# Nanobody mutations against a STAS domain-containing protein

Target, a STAS domain-containing protein from Micromonosporaceae: MTAATVDIGTHSDGTVIIAPHGDLGDDDAVDLRRTLIQAIRHTRPLRLVLDLGDVGELDPINLGTLAAACHLGDDHQVAVFLDHPRPEVANRLTAAGVPAHRMRHII

Starting nanobody, numbered sequentially: QLQLVESGGGLVQAGGSMRLSCAASGSVSDYLMGWHRQAPGKQRELVAAILGGLTSYDDSVKGRFTISRDNTKNTVYLQMNSLKVEDTAVYYCAREDFSGGSIEIYWGQGTQVTVSS

A model of the two together, with the target as the first chain:
């Protein structure tokens, strides 16, 4: 089992949802980065949603990965959203370069 | 036309182990791949999914089941350990395609898993 658990879901409207649970540490960073790049470049859902509602700590490598994914999505017609970040996490995502419109439903 | 063929099911005693295989006639590497199951009188439910390097599991199987894939063989696996009678179901392999702006799901024929006490 990885350090964080993840739920993966889909909706018929072309959305893939990745919902990590717990802290996203450096142990998770390689698999997350690979998955996001592959999803954006190859799987190509209309929408890729990272549900951060149950994420406590997000280490700097994962913050950078999420920011990079938002920009990569723009290049590949995949709308990347970061949903339900706690305000502390949202502030750190903003500082890491995530555009404001990609963060939704800040809790 | 994509074909998914499951194998490896059968009868097993509770506490036992079983490995299911799903042979695809096309790529599994760029897609969301999953195992679903349907028990008698119940709706089909997602059991495990793999996308890139991430795996996801239903709460009822976490710690007992492991999804994996071999991209060179176009094959997805479900390793099932510590099997319970409640795991009795038909298990289906699925590939989810997102081309065309919506989801197309390709299903295998299913393989029966029966867990006896």
């Amino acid at each position: 089992m990885t350090a964080a658990t993840v739920d993966i879901g889909t909706h018929s409207d072309g959305t893939v949802i990745i919902a990590p649970h717990g802290d996203l540490g450096d142990d998770d960073a390689v698999d997350l980065r690979r998955t996001l790049i592959q999803a954006i470049r190859h799987t190509r859902p209309l929408r890729l949603v990272l549900d951060l509602g149950d994420v406590g700590e997000l280490d700097p490598i994962n913050l950078g990965t999420l920011a990079a994914a938002c920009h990569l999505g723009d290049d590949h017609q995949v709308a990347v959203f970061l949903d339900h970040p706690r305000p502390e996490v949202a502030n750190r995502l903003t500082a890491a370069g995530v555009p404001a419109h990609r963060m939704r439903h800040i809790i | 036309q994509l074909q998914l063929v499951e194998s490896g099911g059968g009868l097993v005693q509770a506490g036992g182990s079983m490995r299911l295989s799903c042979a695809a006639s096309g790529s599994v590497s760029d897609y969301l791949m999953g195992w679903h199951r349907q028990a008698p009188g119940k709706q089909r439910e997602l059991v495990a999914a793999i996308l890139g390097g991430l795996t996801s599991y239903d709460d009822s199987v976490k710690g007992r089941f492991t999804i994996s894939r071999d991209n060179t063989k176009n094959t997805v696996y479900l390793q099932m350990n510590s099997l319970k009678v409640e795991d009795t179901a038909v298990y289906y392999c699925a590939r989810e395609d997102f081309s065309g702006g919506s989801i197309e799901i390709y299903w295998g024929q299913g393989t029966q898993v029966t867990v006896s006490s």

Every structure and effect reported here comes from computational prediction rather than measurement.

## 1. Position 54

What happens when the binder's CDR2 changes from L to K at position 54?

Result: Predicted affinity decreases sharply, so the starting design remains the template. L54 rests against target V6, D31 and T35, and its backbone hydrogen-bonds to T35. The mutant cannot be placed reliably, but a charged tip plausibly suits this partly nonpolar patch poorly.

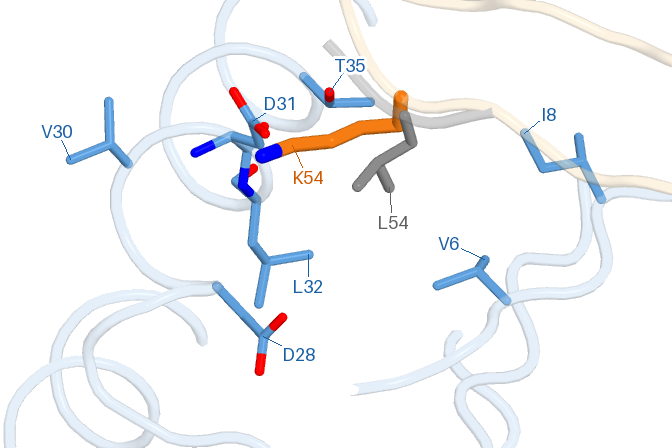
L to K at position 54, overlaid on the template's pose near target V6, D31 and T35, with the old side chain gray, the new orange and the target blue. Each close-up shows one of several predicted models, with close polar atoms joined by dashes; the discussion ignores those that don't recur across predictions.

## 2. Position 101

How does CDR3 respond to G to P at position 101?

Result: The mutant ranks far worse than the template. G101 only grazes target D13, G14 and L46, and the mutant's pose is uncertain, so contacts explain little. Proline may forbid a loop shape that flexible glycine allows.

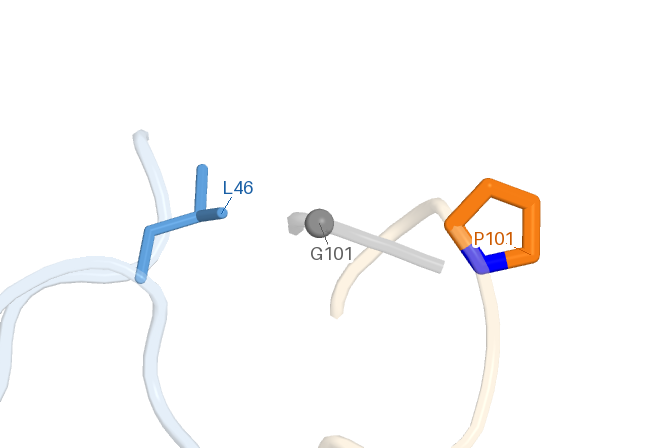
G to P at position 101, overlaid on the template's pose beside target L46.

## 3. Position 98

Staying in CDR3, what would you expect from F to G at position 98?

Result: The mutation is computed to be strongly unfavorable. F98 lies against target T10, G14, V16, T43 and P45. No dependable pose emerges for the mutant, but glycine has no side chain to cover that surface.

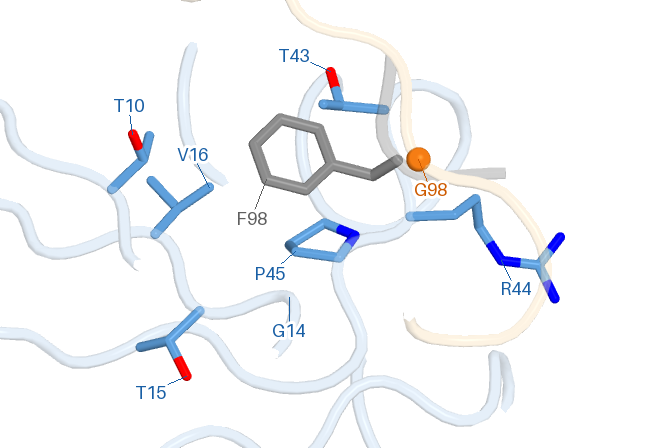
F to G at position 98, overlaid on the template's pose near target T10, V16 and P45.

## 4. Position 98

What about F to V at position 98?

Result: Predicted affinity decreases greatly. The mutant's placement is unresolved. Valine is hydrophobic, but probably too short to span the target from T10 to P45 as the ring does.

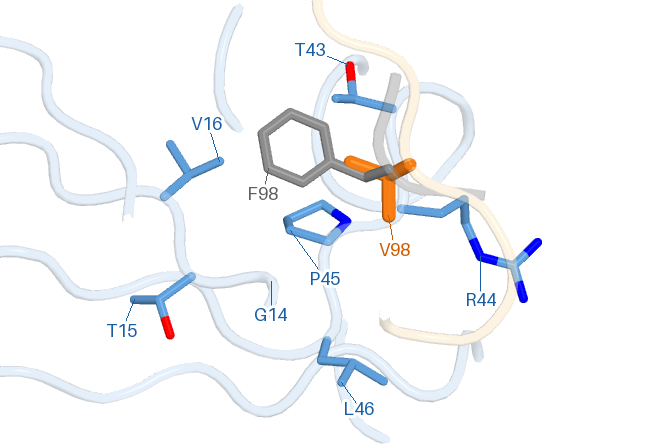
F to V at position 98, overlaid on the template's pose near target G14, V16 and P45.

## 5. Position 98

How does F to R at position 98 fare?

Result: It ranks far worse. Its modelled contacts are unreliable, though arginine would bring a flexible, charged side chain to target V16 and P45, where the template has a rigid, nonpolar ring.

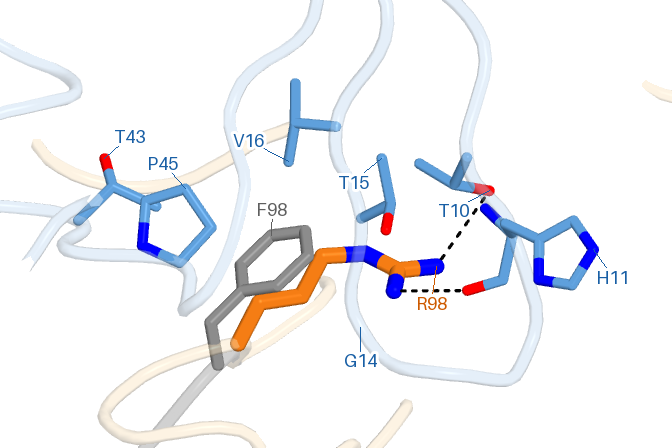
F to R at position 98, with target T10, V16 and P45.

## 6. Position 98

And F to D at position 98?

Result: This is computed to be highly unfavorable. The complex is too uncertain to interpret. Aspartate presumably gives up the ring's packing against target V16 and P45 while adding a charge that is costly to bury.

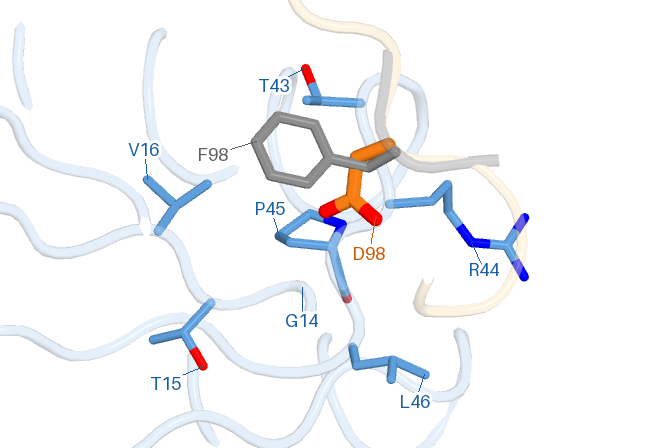
F to D at position 98, overlaid on the template's pose near target V16, T43 and P45.

## 7. Position 98

Where would you rank F to Y at position 98?

Result: The mutant ranks far worse, and F98 stays. Tyrosine adds only a hydroxyl to the ring that meets target T10, G14 and V16. That group may lack room or a hydrogen-bond partner, although there is no trustworthy pose to check.

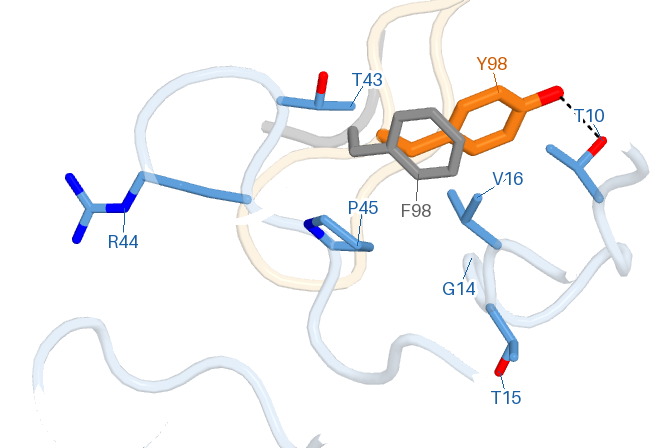
F to Y at position 98, with target T10, G14 and V16.

## 8. Position 56

Back in CDR2, what does S to L at position 56 do?

Result: Predicted affinity decreases steeply. S56 fits against target D7 and I8 and hydrogen-bonds to the I8 backbone. The mutant's arrangement is unclear, but leucine's side chain cannot make that bond and may crowd the target strand.

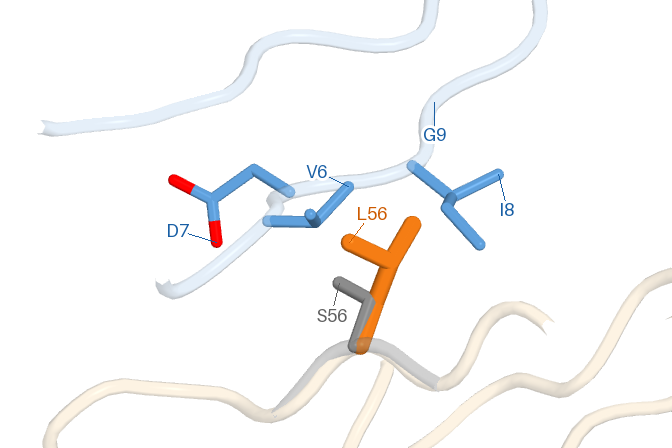
S to L at position 56, overlaid on the template's pose near target D7 and I8.

## 9. Position 51

What follows from L to I at position 51, also in CDR2?

Result: The swap is computed to be very unfavorable. L51 contacts target I8 and T35, and its backbone hydrogen-bonds to T35. The mutant yields no reliable complex. Isoleucine is equally large but branches nearer the backbone, suggesting that shape matters here.

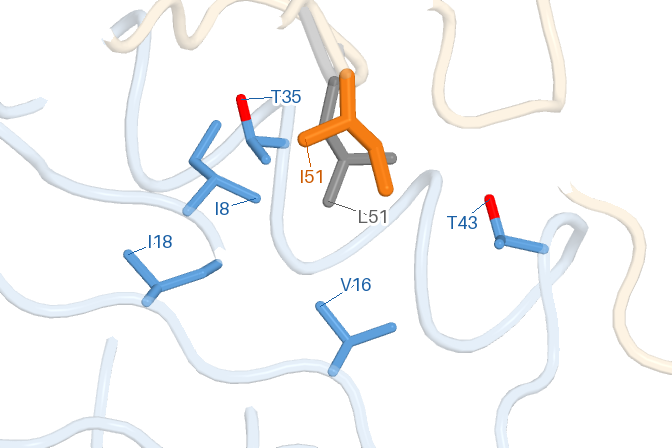
L to I at position 51, overlaid on the template's pose near target I8 and T35.

## 10. Position 54

How does L to W at position 54 compare with the template?

Result: It ranks far worse. Where the mutant sits is uncertain, but tryptophan may be too bulky for leucine's place among target V6, D31 and T35. Together with lysine, this suggests a preference for a medium-sized nonpolar side chain.

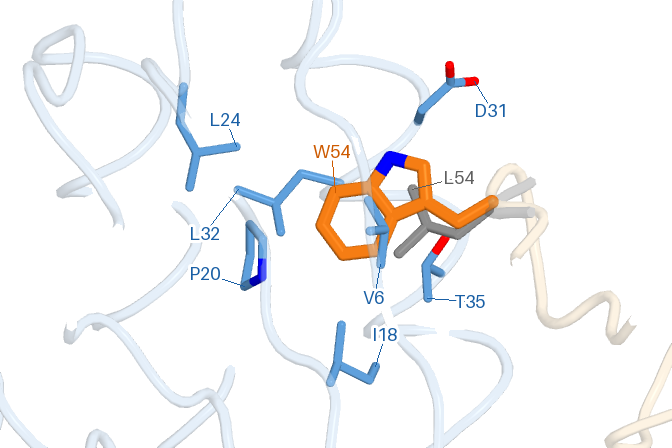
L to W at position 54, with target V6, D31 and T35.

## 11. Position 96

What is the effect of E to Q at position 96, in CDR3?

Result: Predicted affinity increases, and this mutant becomes the template. Both side chains hydrogen-bond to target T10, while binder L32 loses its contact with target I8. The contacts alone do not explain the gain. Perhaps a neutral amide keeps the bond at a lower cost of shedding water than a carboxylate.

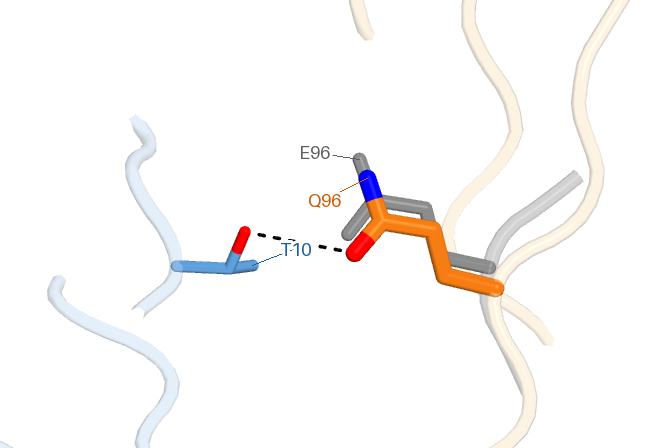
E to Q at position 96, with target T10.

## 12. Position 57

With Q96 in place, what comes of Y to W at position 57?

Result: The mutant ranks worse, so Y57 stays. Either ring at this CDR2 position merely brushes target D7, and binder L32 regains contact with target I8. Neither observation accounts for the decline.

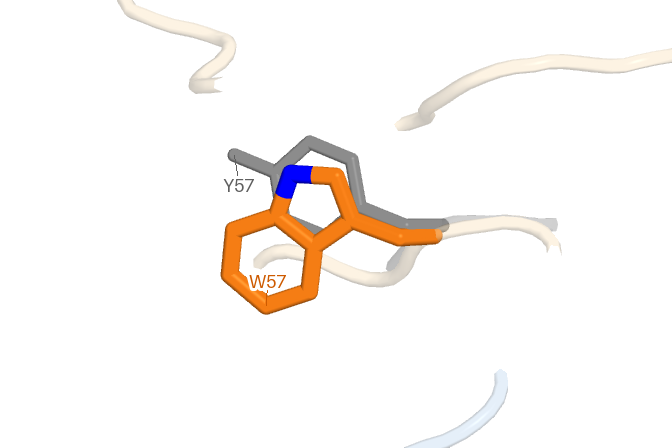
Y to W at position 57, with no target residue near enough to draw.

## 13. Position 56

What would you predict for S to N at position 56?

Result: Predicted affinity decreases markedly. The mutant has no credible pose. Asparagine can form hydrogen bonds but, like leucine, is larger than serine, so bonding to the backbone of target I8 may require a side chain that is both small and polar.

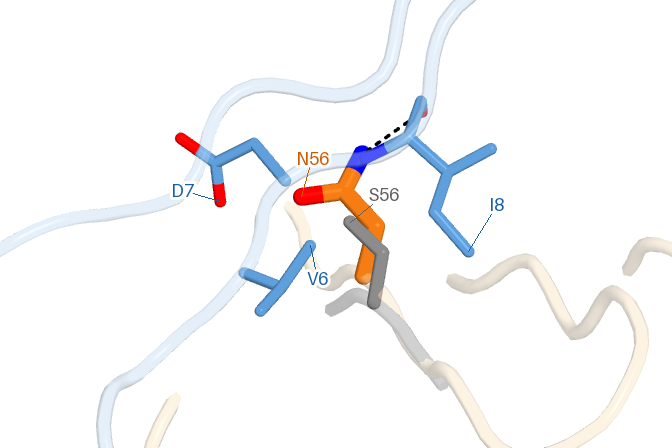
S to N at position 56, with target V6, D7 and I8.

## 14. Position 29

Turning to CDR1, what does S to R at position 29 do?

Result: Predicted affinity is essentially unchanged, and the template keeps S29. Both residues hydrogen-bond to target Q38 through their backbone, which probably explains why the side chain matters little.

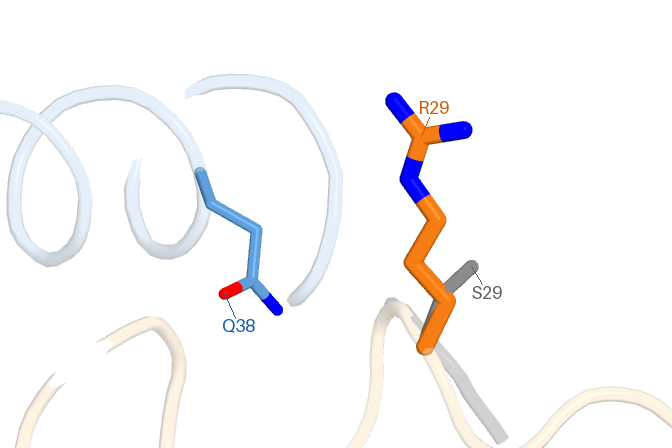
S to R at position 29, with target Q38.

## 15. Position 103

How does I to V at position 103, in CDR3, turn out?

Result: The mutation is computed to be favorable and joins Q96 in the template. I103 touches target S12 and G14, whereas V103 keeps only S12. Losing a contact does not itself explain a gain, but the shorter side chain may sit more comfortably beside this target loop.

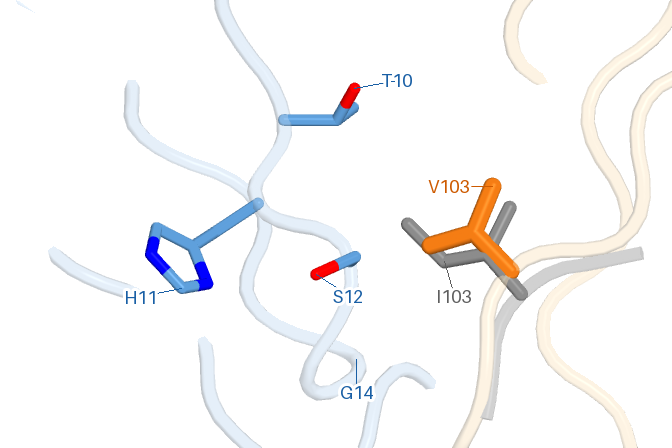
I to V at position 103, with target S12 and G14.

## 16. Position 98

On this template, what happens with F to V at position 98?

Result: The mutant ranks far worse and is set aside. Valine retains target G14, V16 and P45 but loses T10 and T43. Binder L54 also loses target I18, and binder V103 loses target S12. New contacts, binder L51 against target I8 and a backbone hydrogen bond between binder G100 and target L46, apparently cannot compensate.

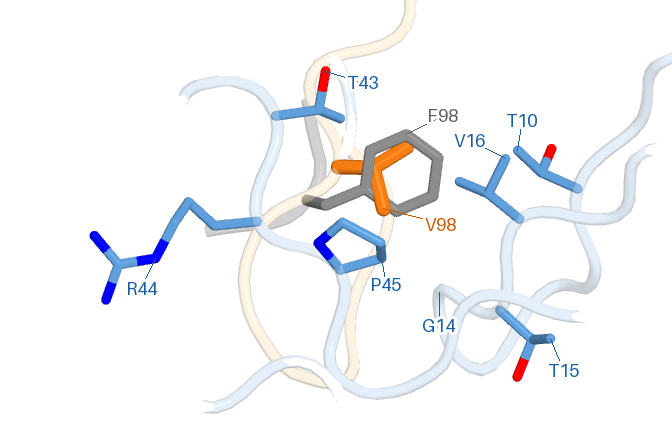
F to V at position 98, with target T10, V16, T43 and P45.

## 17. Position 51

Where does L to N at position 51 land?

Result: Predicted affinity decreases by a wide margin. The template's L51 leans on target T35 and hydrogen-bonds to it through the binder backbone, while the mutant cannot be positioned with confidence. Given the isoleucine result, the site seems to favor leucine's shape, and perhaps its nonpolar character too.

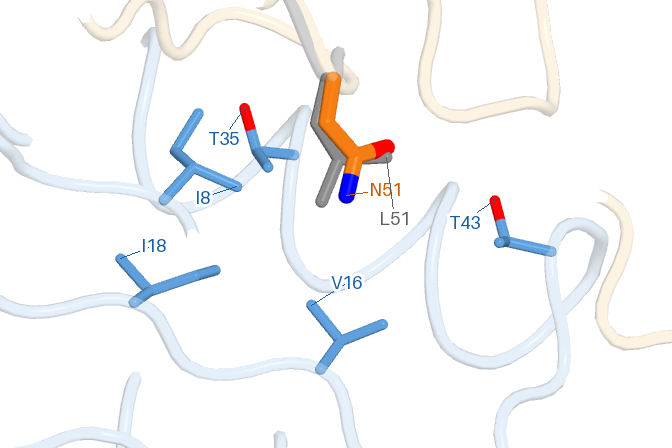
L to N at position 51, overlaid on the template's pose near target I8 and T35.

## 18. Position 32

What do you expect from L to V at position 32, in CDR1?

Result: The mutant ranks better and becomes the template. L32 contacts target I8 in the preceding template, whereas V32 meets target T10. Binder V103 also gains a backbone-to-backbone hydrogen bond with target S12, so the smaller residue may let CDR3 settle against that loop.

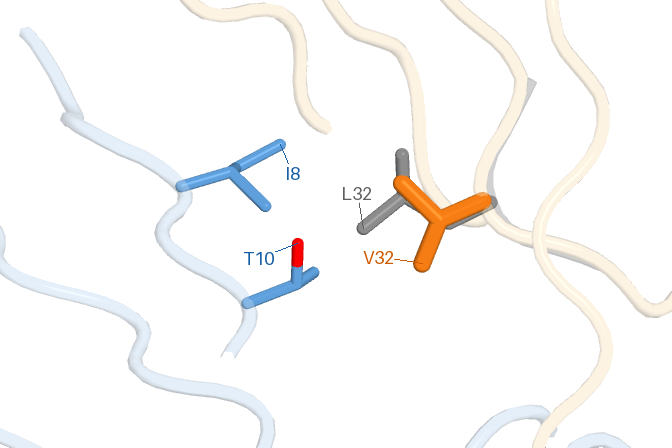
L to V at position 32, with target I8 and T10.

## What does this target want from a binder?

The best design in the series combines E to Q at position 96, I to V at position 103 and L to V at position 32. It ranks far better than the start, and its interface is predicted with confidence.

Its sequence: QLQLVESGGGLVQAGGSMRLSCAASGSVSDYVMGWHRQAPGKQRELVAAILGGLTSYDDSVKGRFTISRDNTKNTVYLQMNSLKVEDTAVYYCARQDFSGGSVEIYWGQGTQVTVSS

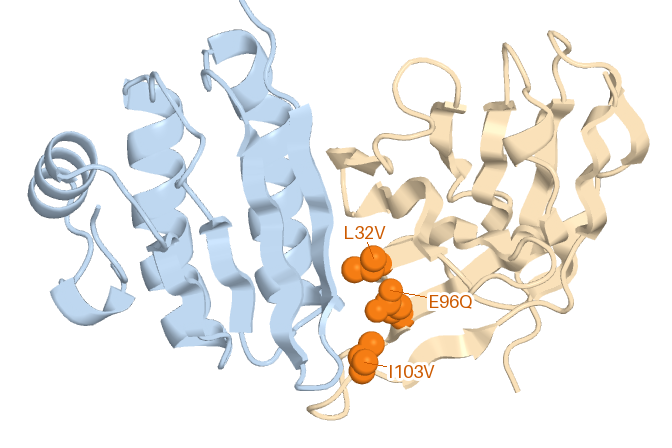
The final complex, with the target pale blue, the binder pale orange and the changed side chains V32, Q96 and V103 as orange spheres.

The predictions favor phenylalanine at binder position 98, covering target T10, G14, V16 and P45. In CDR2, they favor leucines at 51 and 54 against the target helix around T35, and a small serine at 56 bonding to the backbone of target I8. Around that core, they prefer neutral glutamine at 96 and compact valine at 32 beside target T10, with another valine at 103 against target S12. Binder position 29 accepts serine or arginine.

They argue against shrinking, charging or hydroxylating binder F98, enlarging S56, or placing isoleucine or asparagine at 51, lysine or tryptophan at 54, proline at 101 and, less strongly, tryptophan at 57.